# Fitting a nanobody to an acidic helix beside a greasy strand

The target was a baseplate protein, and the binder was a nanobody, a single antibody domain of 116 residues. The site posed two chemical problems side by side. One half was a helix lined with acids, which invites positive charge but keeps those acids well hydrated. The other half was a strand with nonpolar and aromatic side chains and an exposed backbone edge, which calls for shape, grease and strand pairing. A binder had to satisfy both at once.

Every structure and every outcome described here was computed, not measured, so each effect on binding should be read as a prediction from modeled complexes.

The target sequence: MSEYEEDVKDAIWIVLSTAKGERVMRPDFGCGISDFVFAYINTSTLTLIESTVREALTRWEPRIDLMAVKVSTEQISEGKLSISIDYRVRRTNNQFNLVYPFYLTEGE

The starting nanobody: QVQLQESGGGLVQPGGSLRLSCAASGDTSSIYREGWYRQSPGKQRELVATIFDGIATSHVYSVKGRFTISRENAKNAWYLQMNSLKPEDTGVYYCHARDRSRRSSWGQGTQVTVSS

Computed backbone of the complex, before any changes:
């Protein structure tokens, strides 16, 4: 396993977990997914979440090809969405899946 | 310093299941990323699964849907549930932790053999 692929994974995690405006020196860096906290979930909202994630990774992580971004609603009754991202590291041609949980109500 | 100890490896038939455990001790408060790696004979060690900050998980695509990484914060432990095992999953599995100062800790490894 190369450190290159680990660095790519760390960068994806950082992009997804950083809200836009959170970094003073780069306020447009990150992902706008925090805008969906408290949102009502329907087909339109799910499509926006997917495109928000795709836009952020396309902009901020050029070392990957995004294969799929899907939002699972299997745990929606618990207030949880699972964002599944399939990607390929361009340089190594290895494929990975990353699952990022997103909670619709943040209190803790 | 962080010390890691794997357990749960063994011999299993194709299609079977194993659950690997990693116990962490020492100064675990700054651990950012926990994971599992494996090394098959004649190959380089590869990343199998990762947990980031106890929140997001990542898996190498070849194990997607078959392996699940999980963490138990109260015990400073993380696990790899390995289902639908295939002969190509055979190898030595190592647990790994990385802290926010980019220091890595490794376990000694546990053998997983998938053979009929």
């Amino acid at each position: 396993m190369s450190e290159y692929e680990e660095d790519v994974k760390d960068a994806i995690w950082i992009v997804l977990s950083t809200a836009k405006g959170e970094r003073v020196m780069r306020p447009d860096f990150g992902c706008g997914i925090s805008d969906f906290v408290f949102a009502y979930i329907n087909t339109s909202t799910l499509t926006l979440i997917e495109s928000t994630v795709r836009e952020a990774l396309t902009r901020w992580e050029p070392r990957i090809d995004l294969m799929a971004v899907k939002v699972s609603t299997e745990q929606i009754s618990e207030g949880k969405l699972s964002i599944s991202i399939d990607y390929r590291v361009r340089r190594t041609n290895n494929q990975f899946n990353l699952v990022y949980p997103f909670y619709l109500t943040e209190g803790e | 310093q962080v010390q890691l100890q794997e357990s749960g490896g063994g011999l299993v038939q194709p299609g079977g299941s194993l659950r690997l455990s990693c116990a962490a001790s020492g100064d675990t408060s700054s651990i950012y990323r926990e994971g599992w790696y494996r090394q098959s004979p004649g190959k380089q060690r590869e990343l199998v699964a990762t947990i980031f900050d106890g929140i997001a998980t990542s898996h190498v695509y070849s194990v997607k849907g078959r392996f699940t990484i999980s963490r138990e914060n109260a015990k400073n432990a993380w696990y790899l549930q390995m289902n639908s095992l295939k002969p190509e999953d055979t190898g030595v599995y190592y647990c790994h932790a990385r802290d926010r100062s980019r220091r890595s800790s490794w376990g000694q490894g546990t053998q997983v053999t998938v053979s009929s």

Residues are numbered sequentially along each chain, not by an antibody scheme. On the target, E3, E6, D7 and D10 formed the acidic helix face, with K9 and W13 alongside. Y87, F96, L98 and V99 belonged to the strands. In the starting model, the binder's second loop (CDR2) ran along the target strand: T57 and H59 paired backbone to backbone with target V99 and N97, and Y61 did the same with target Q95. Binder F52 and I55 lay against target W13, binder R33 faced the acids, and binder K64 formed a salt bridge with target D86.

## S58->Y

Binder S58 sat in CDR2, between the helix and the strand. It hydrogen-bonded to target K9 and to the backbone of target N97, and it rested on K9 and L98. The swap replaced this small polar side chain with a large aromatic one.

If I had to sum up the predicted effect of S58->Y in a word, it would be worse, and by a large margin. The original design remained the baseline. The model could not place Y58 with any confidence, so there were no new contacts to interpret. Tyrosine's bulk may simply have been too much for a spot that had held a serine.

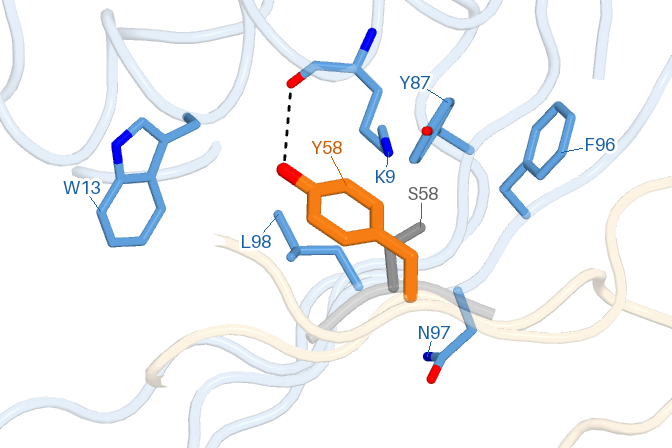
S58->Y, with the old side chain in gray, the new one in orange, and target residues K9, W13, Y87, F96, N97 and L98 in blue. Only one of the repeated predictions is pictured each time, with dashes for its possible hydrogen bonds; a bond that most other predictions lack is treated as absent in the text.

## T57->A

Binder T57 was one of the strand-pairing residues, its backbone hydrogen-bonded to the backbone of target V99. The swap trimmed its side chain to a methyl group.

Where T57->A was made, the binder's predicted affinity slipped, and the baseline was unchanged. Yet the backbone pairing with V99 survived, and binder Y32 even picked up a contact with target D10. The contacts do not explain the loss.

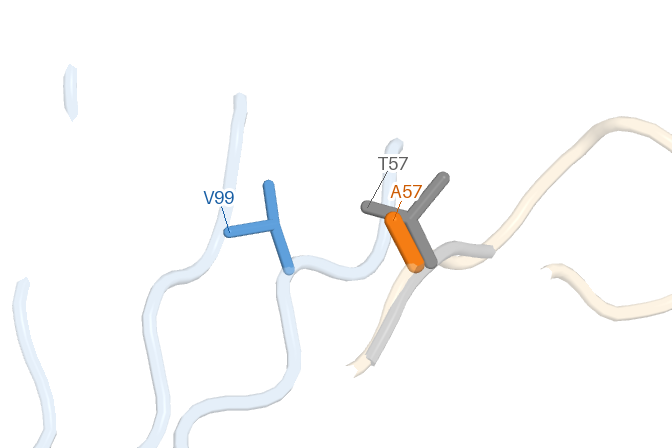
T57->A beside target residue V99.

## H59->Q

Two residues further on, binder H59 paired through its backbone with the backbone of target N97. Glutamine kept a polar side chain there but removed the aromatic ring.

In silico, H59->Q was expected to lower affinity for the target, so the baseline stood. Q59 kept the backbone pairing and added a hydrogen bond to N97 itself. Elsewhere, though, binder R33 lost its hydrogen bond to the backbone of target E6 and drew close to the like-charged K9, while L47 and A56 each lost a packing contact. The local gain may have been outweighed by that less favorable arrangement around it.

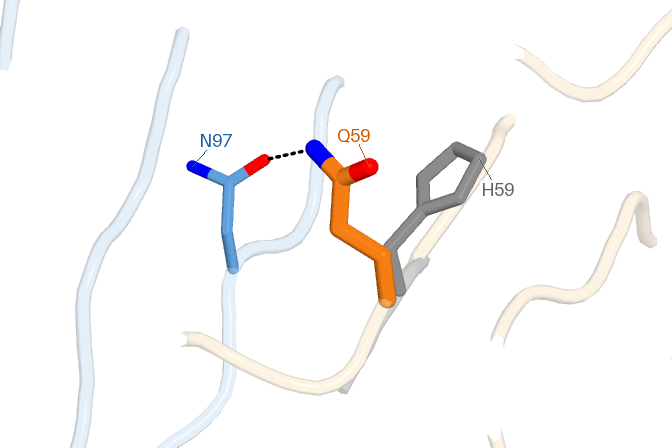
H59->Q beside target residue N97.

## R102->G

Binder R102, in the third loop (CDR3), had only a marginal contact with target D7. Glycine removed both the charge and the side chain.

In a word, the predicted effect of R102->G was neutral, and the baseline did not change. G102 made no steady contact with the target. An arginine that was hardly engaged probably had little to lose.

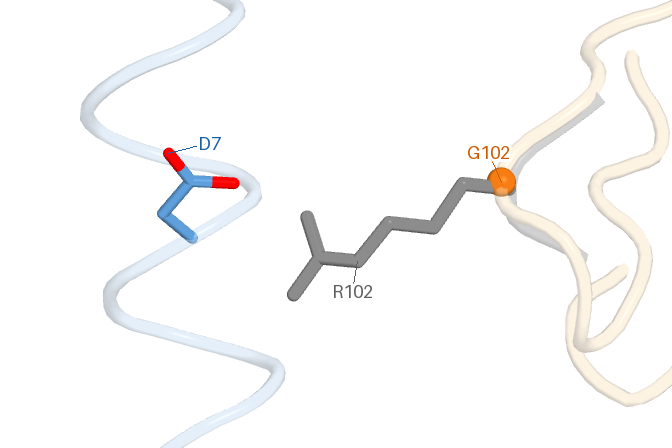
R102->G near target residue D7.

## Y32->A with I55->T

This variant carried two swaps. Binder Y32, in the first loop (CDR1), just grazed target D10, and alanine cut it back. Binder I55, in CDR2, packed against target W13 and P101, and threonine made it more polar.

With both swaps in place, the binder's predicted affinity was roughly preserved. The baseline was still the original design. A32 touched nothing steadily, and T55 kept only a slight contact with P101. Binder R33 also let go of target E6, and S58 lost its hydrogen bond to K9. With so many contacts gone, the contacts do not explain why the prediction held level, and the two swaps cannot be separated.

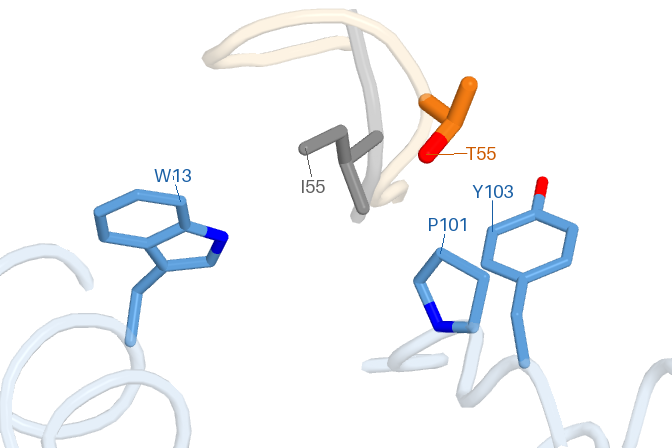
I55->T with target residues W13, P101 and Y103.

## R33->G

Binder R33, in CDR1, looked like a natural partner for the acidic helix. It formed salt bridges with target E6 and D10, packed against E6, and hydrogen-bonded to E6's backbone. Glycine erased all of that.

In silico, R33->G was expected to raise affinity for the target, and this variant became the new baseline. G33 itself made no steady contact. Around it, binder L47 and T50 moved onto target E6 and F52 reached L98, while S58 lost its hydrogen bond to K9 and A56 its contact with Y100. A likely reason is that removing a bulky charged side chain let neighboring residues sit more favorably, which repaid the lost salt bridges.

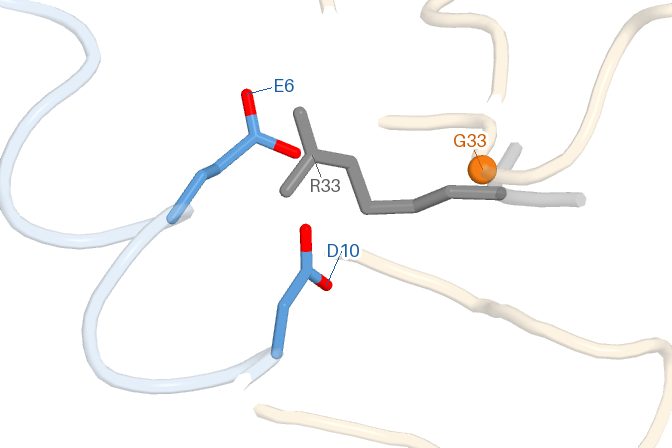
R33->G facing target residues E6 and D10.

## R98->K

With R33 gone, binder R98 in CDR3 was the main positive charge at the acidic face. It bridged to target E3, E6, D7 and D10, and also hydrogen-bonded to the backbone of E3. Lysine kept the charge on a different head group.

In a word, R98->K was predicted to be worse, and the R33->G design stayed the baseline. K98 held its salt bridges with E6 and D10 but not those with E3 and D7. Binder L47, T50 and H96 also lost their contacts with E6. The slimmer set of contacts fits the drop, though it does not prove the cause.

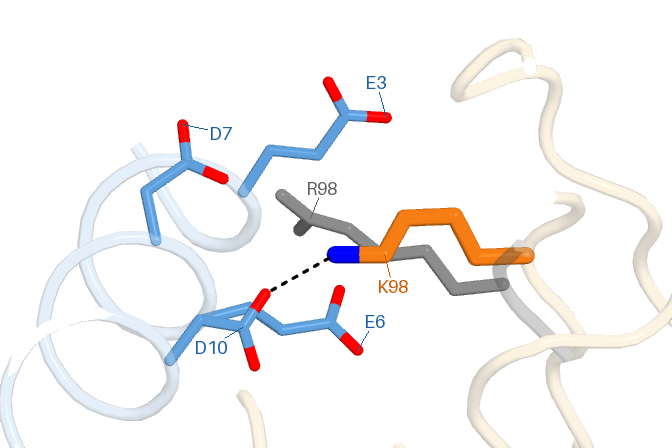
R98->K with target residues E3, E6, D7 and D10.

## H96->R

Binder H96, also in CDR3, hydrogen-bonded to target E6. Arginine offered a full positive charge to the same acid.

Where H96->R was made, predicted affinity slipped, and the baseline was kept. R96 did form a salt bridge with E6. But binder R98 now lay near target K9, a clash of like charges, and L47 and T50 came away from E6. Crowding more positive charge into this corner may have cost more than the new salt bridge returned.

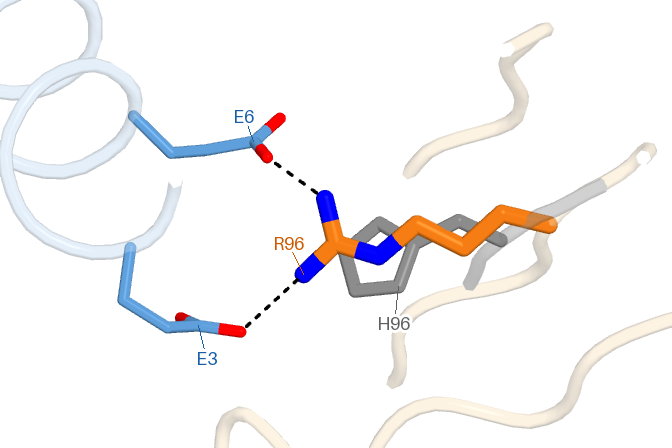
H96->R with target residues E3 and E6.

## S58->L

This swap returned to binder position 58, where the serine now only packed against target K9 and L98, with its earlier hydrogen bond to K9 already gone. Leucine was larger and nonpolar, but not aromatic.

In silico, S58->L was expected to raise affinity for the target, and it joined R33->G in the new baseline. L58 lay against target Y87, F96 and L98, a nonpolar side chain on a largely nonpolar surface. That match in polarity, at a moderate size, is the likely reason.

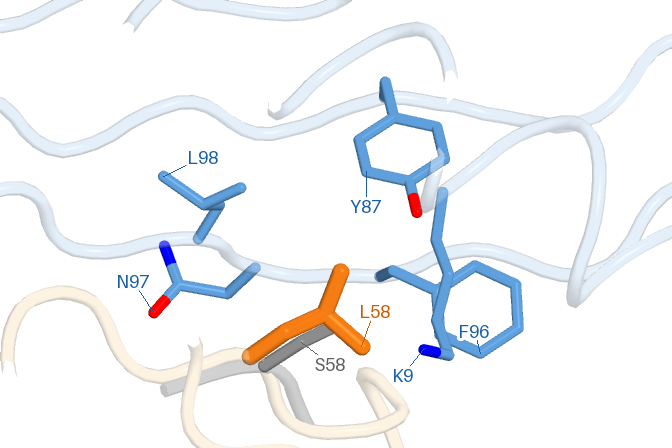
S58->L with target residues K9, Y87, F96, N97 and L98.

## T50->I

Binder T50, at the edge of CDR2, packed against target K9. Isoleucine made it fully nonpolar.

In a word, T50->I was predicted to be neutral, so the baseline held. I50 packed against target E6 instead of K9, and binder L58 regained K9 while Y32 lost its contacts with D10 and W13. Grease against a charged residue probably offered little net benefit.

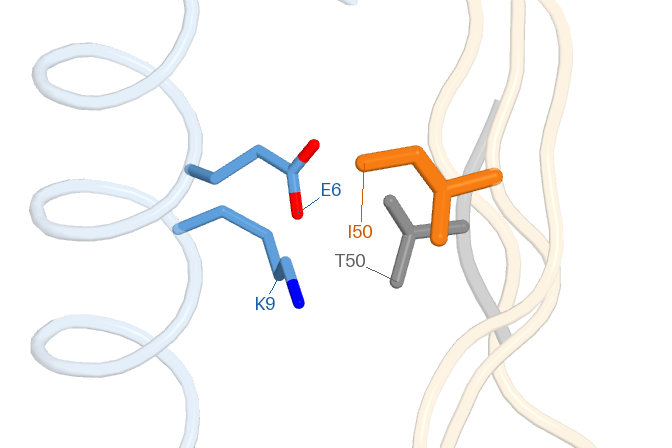
T50->I with target residues E6 and K9.

## L58->W

Binder L58 was packed against target Y87, F96 and L98. Tryptophan kept the spot mostly nonpolar but made it much larger.

Where L58->W was made, predicted affinity slipped, and leucine stayed in the baseline. W58 touched target K9, W13, Y87 and L98 and hydrogen-bonded to Y87, but it lost F96, and binder R98 shifted close to K9. More contact did not mean a better fit here. As with tyrosine at this position, size is the likely problem.

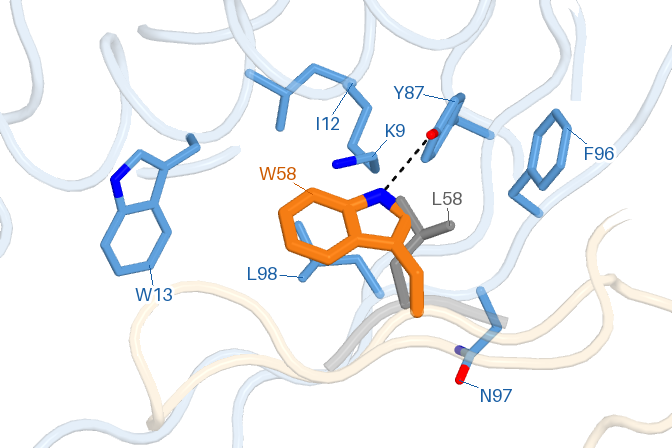
L58->W with target residues K9, I12, W13, Y87, F96, N97 and L98.

## R98->M

Binder R98 was again bridging to all four acids, target E3, E6, D7 and D10. Methionine kept some length but dropped the charge.

In silico, R98->M was not expected to alter affinity for the target, and the baseline was retained. M98 only brushed E6 and D10, while binder R102 formed a salt bridge with D10. The arginine's salt bridges may have returned little overall, perhaps because charged groups must shed water to pair. That leaves the poorer showing of lysine, which kept two of them, unexplained.

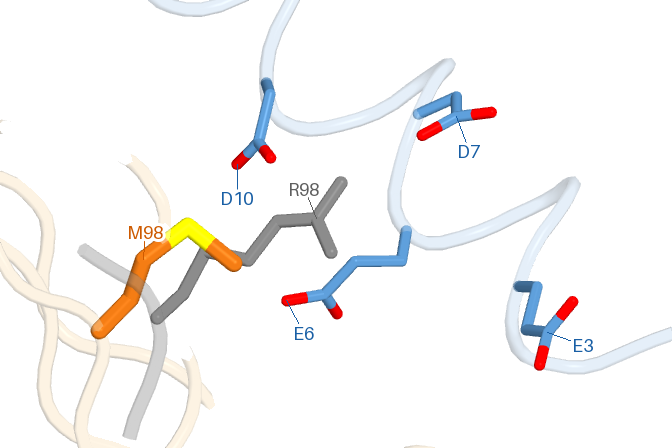
R98->M with target residues E3, E6, D7 and D10.

## F52->I with D53->G

Two neighbors in CDR2 changed together. Binder F52 packed against target K9 and W13, and binder D53 both hydrogen-bonded to W13 and packed against it. The swaps put a smaller nonpolar residue at 52 and removed the acid at 53.

In a word, the pair was predicted to be better, and both swaps entered the baseline alongside R33->G and S58->L. I52 touched target L98 as well as K9 and W13, while G53 barely met W13. The broader nonpolar contact of I52 may have helped, but so may the loss of an acid from a binder facing an acidic helix. No variant separated the two.

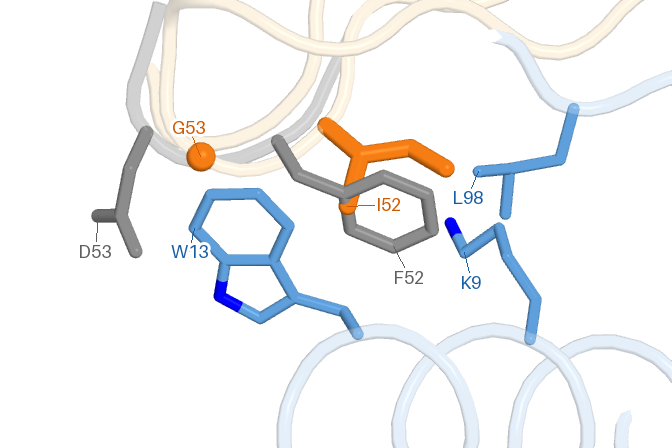
F52->I and D53->G with target residues K9, W13 and L98.

## I52->P with L58->D

Both swaps fell on the nonpolar heart of CDR2. Binder I52 packed against target K9, W13 and L98, and L58 against K9, Y87, F96 and L98. Proline replaced the first, and an acid the second.

Where both were made, predicted affinity fell sharply, and the baseline was untouched. Neither new residue could be placed reliably. A negative charge at 58 would suit the nonpolar strand poorly, but the share of the damage due to each swap is unknown.

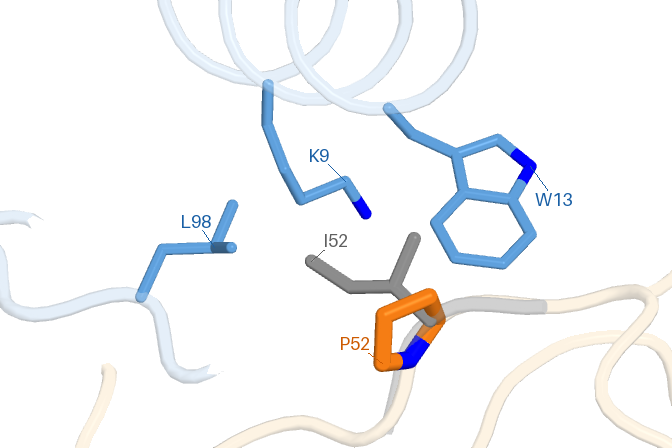
I52->P, laid onto the earlier design's pose, with target residues K9, W13 and L98.

## R98->Q

In the current baseline, binder R98 bridged to target E3 and E6. Glutamine stayed polar but gave up the charge.

In silico, R98->Q was not expected to alter affinity for the target, and arginine stayed in the baseline. Q98 made only light contact with E6, and binder R102 lost its salt bridge with E3. As with methionine, losing the charge at 98 carried little predicted penalty.

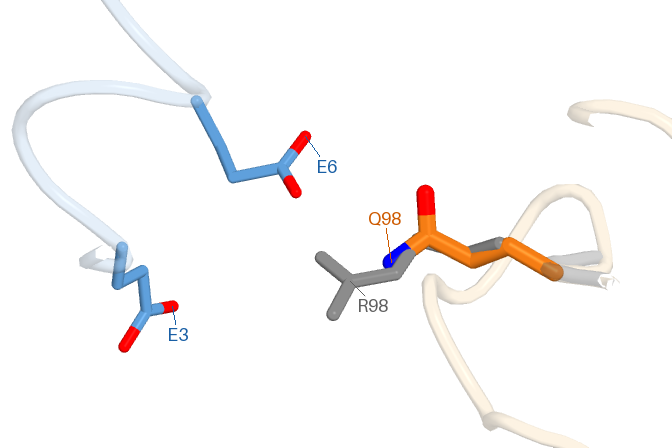
R98->Q with target residues E3 and E6.

## T57->Y with R98->P

One swap fell in each half of the interface. Binder T57 still paired through its backbone with target V99, and R98 still bridged to E3 and E6. Tyrosine brought bulk to the first position, and proline took the charge from the second.

In a word, this pair was predicted to be worse, by a wide margin, and the baseline stayed put. The model gave no dependable placement for either residue. Bulk at 57 may have disturbed the strand pairing, but the two effects cannot be told apart.

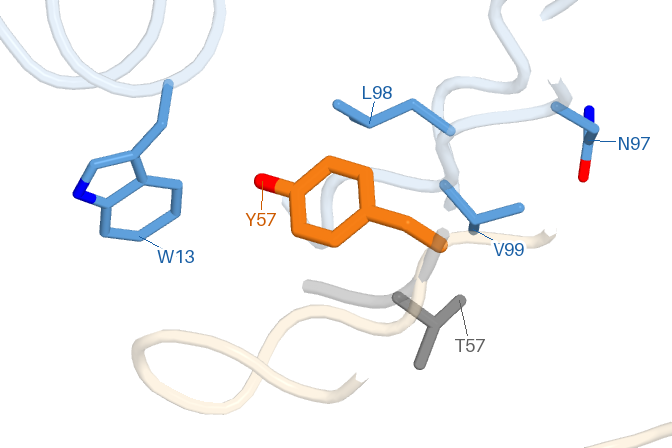
T57->Y, laid onto the earlier design's pose, with target residues W13, N97, L98 and V99.

## I52->Y with G53->Y

Binder I52 packed against target K9, W13 and L98, while G53 hardly touched W13. Here both became tyrosine.

Where the two tyrosines were placed, predicted affinity dropped steeply, and neither was carried forward. Y52 kept K9 and W13 but lost L98, and Y53 packed against W13. Two large rings side by side may have crowded the surface, though the variant does not show which mattered more.

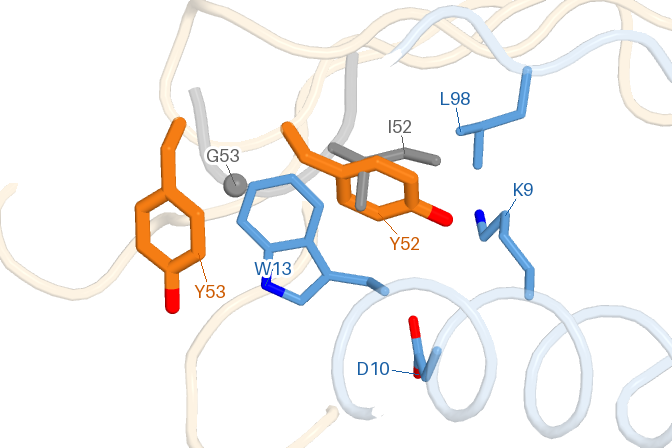
I52->Y and G53->Y with target residues K9, D10, W13 and L98.

## What this target wants from a binder

The best design carried R33->G, S58->L, F52->I and D53->G, and was predicted to bind far better than the starting nanobody: QVQLQESGGGLVQPGGSLRLSCAASGDTSSIYGEGWYRQSPGKQRELVATIIGGIATLHVYSVKGRFTISRENAKNAWYLQMNSLKPEDTGVYYCHARDRSRRSSWGQGTQVTVSS

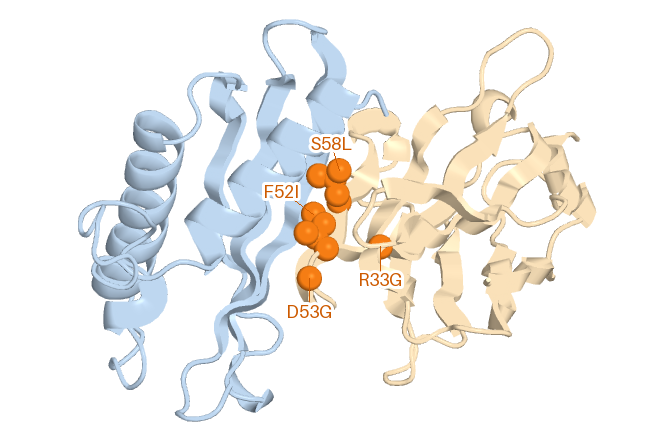
The whole final complex, with the target in pale blue, the binder in pale orange, and the side chains that differ from the start as orange spheres.

The predictions favor a binder that treats the strand as the core of the interface. Position 58 wants a mid-sized nonpolar side chain against target Y87, F96 and L98. Leucine beat serine, both large aromatics fared worse, and aspartate failed in a paired variant. Position 52 seems to want a compact nonpolar residue against K9, W13 and L98, with glycine beside it at 53, although those two were only ever changed together.

Positions 57 and 59 supply backbone pairing with V99 and N97. Their original threonine and histidine are best kept, since even swaps that preserved the pairing were predicted to cost affinity. Y61 and K64, which meet the strand and D86, were never varied, so their importance is inferred from contacts alone.

At the acidic helix, more positive charge was not reliably better. Glycine was favored over arginine at 33, and arginine over histidine at 96 was not. At 98, arginine was preferred to lysine but no better than methionine or glutamine. R102 bridges to E3, D7 and D10 in the final model, but it was tested only when it barely touched the target, so its present value is open. What to avoid is bulk at 58, probably bulk at 52 and 53, an acid against the greasy strand, and the assumption that every new salt bridge or added contact is a gain.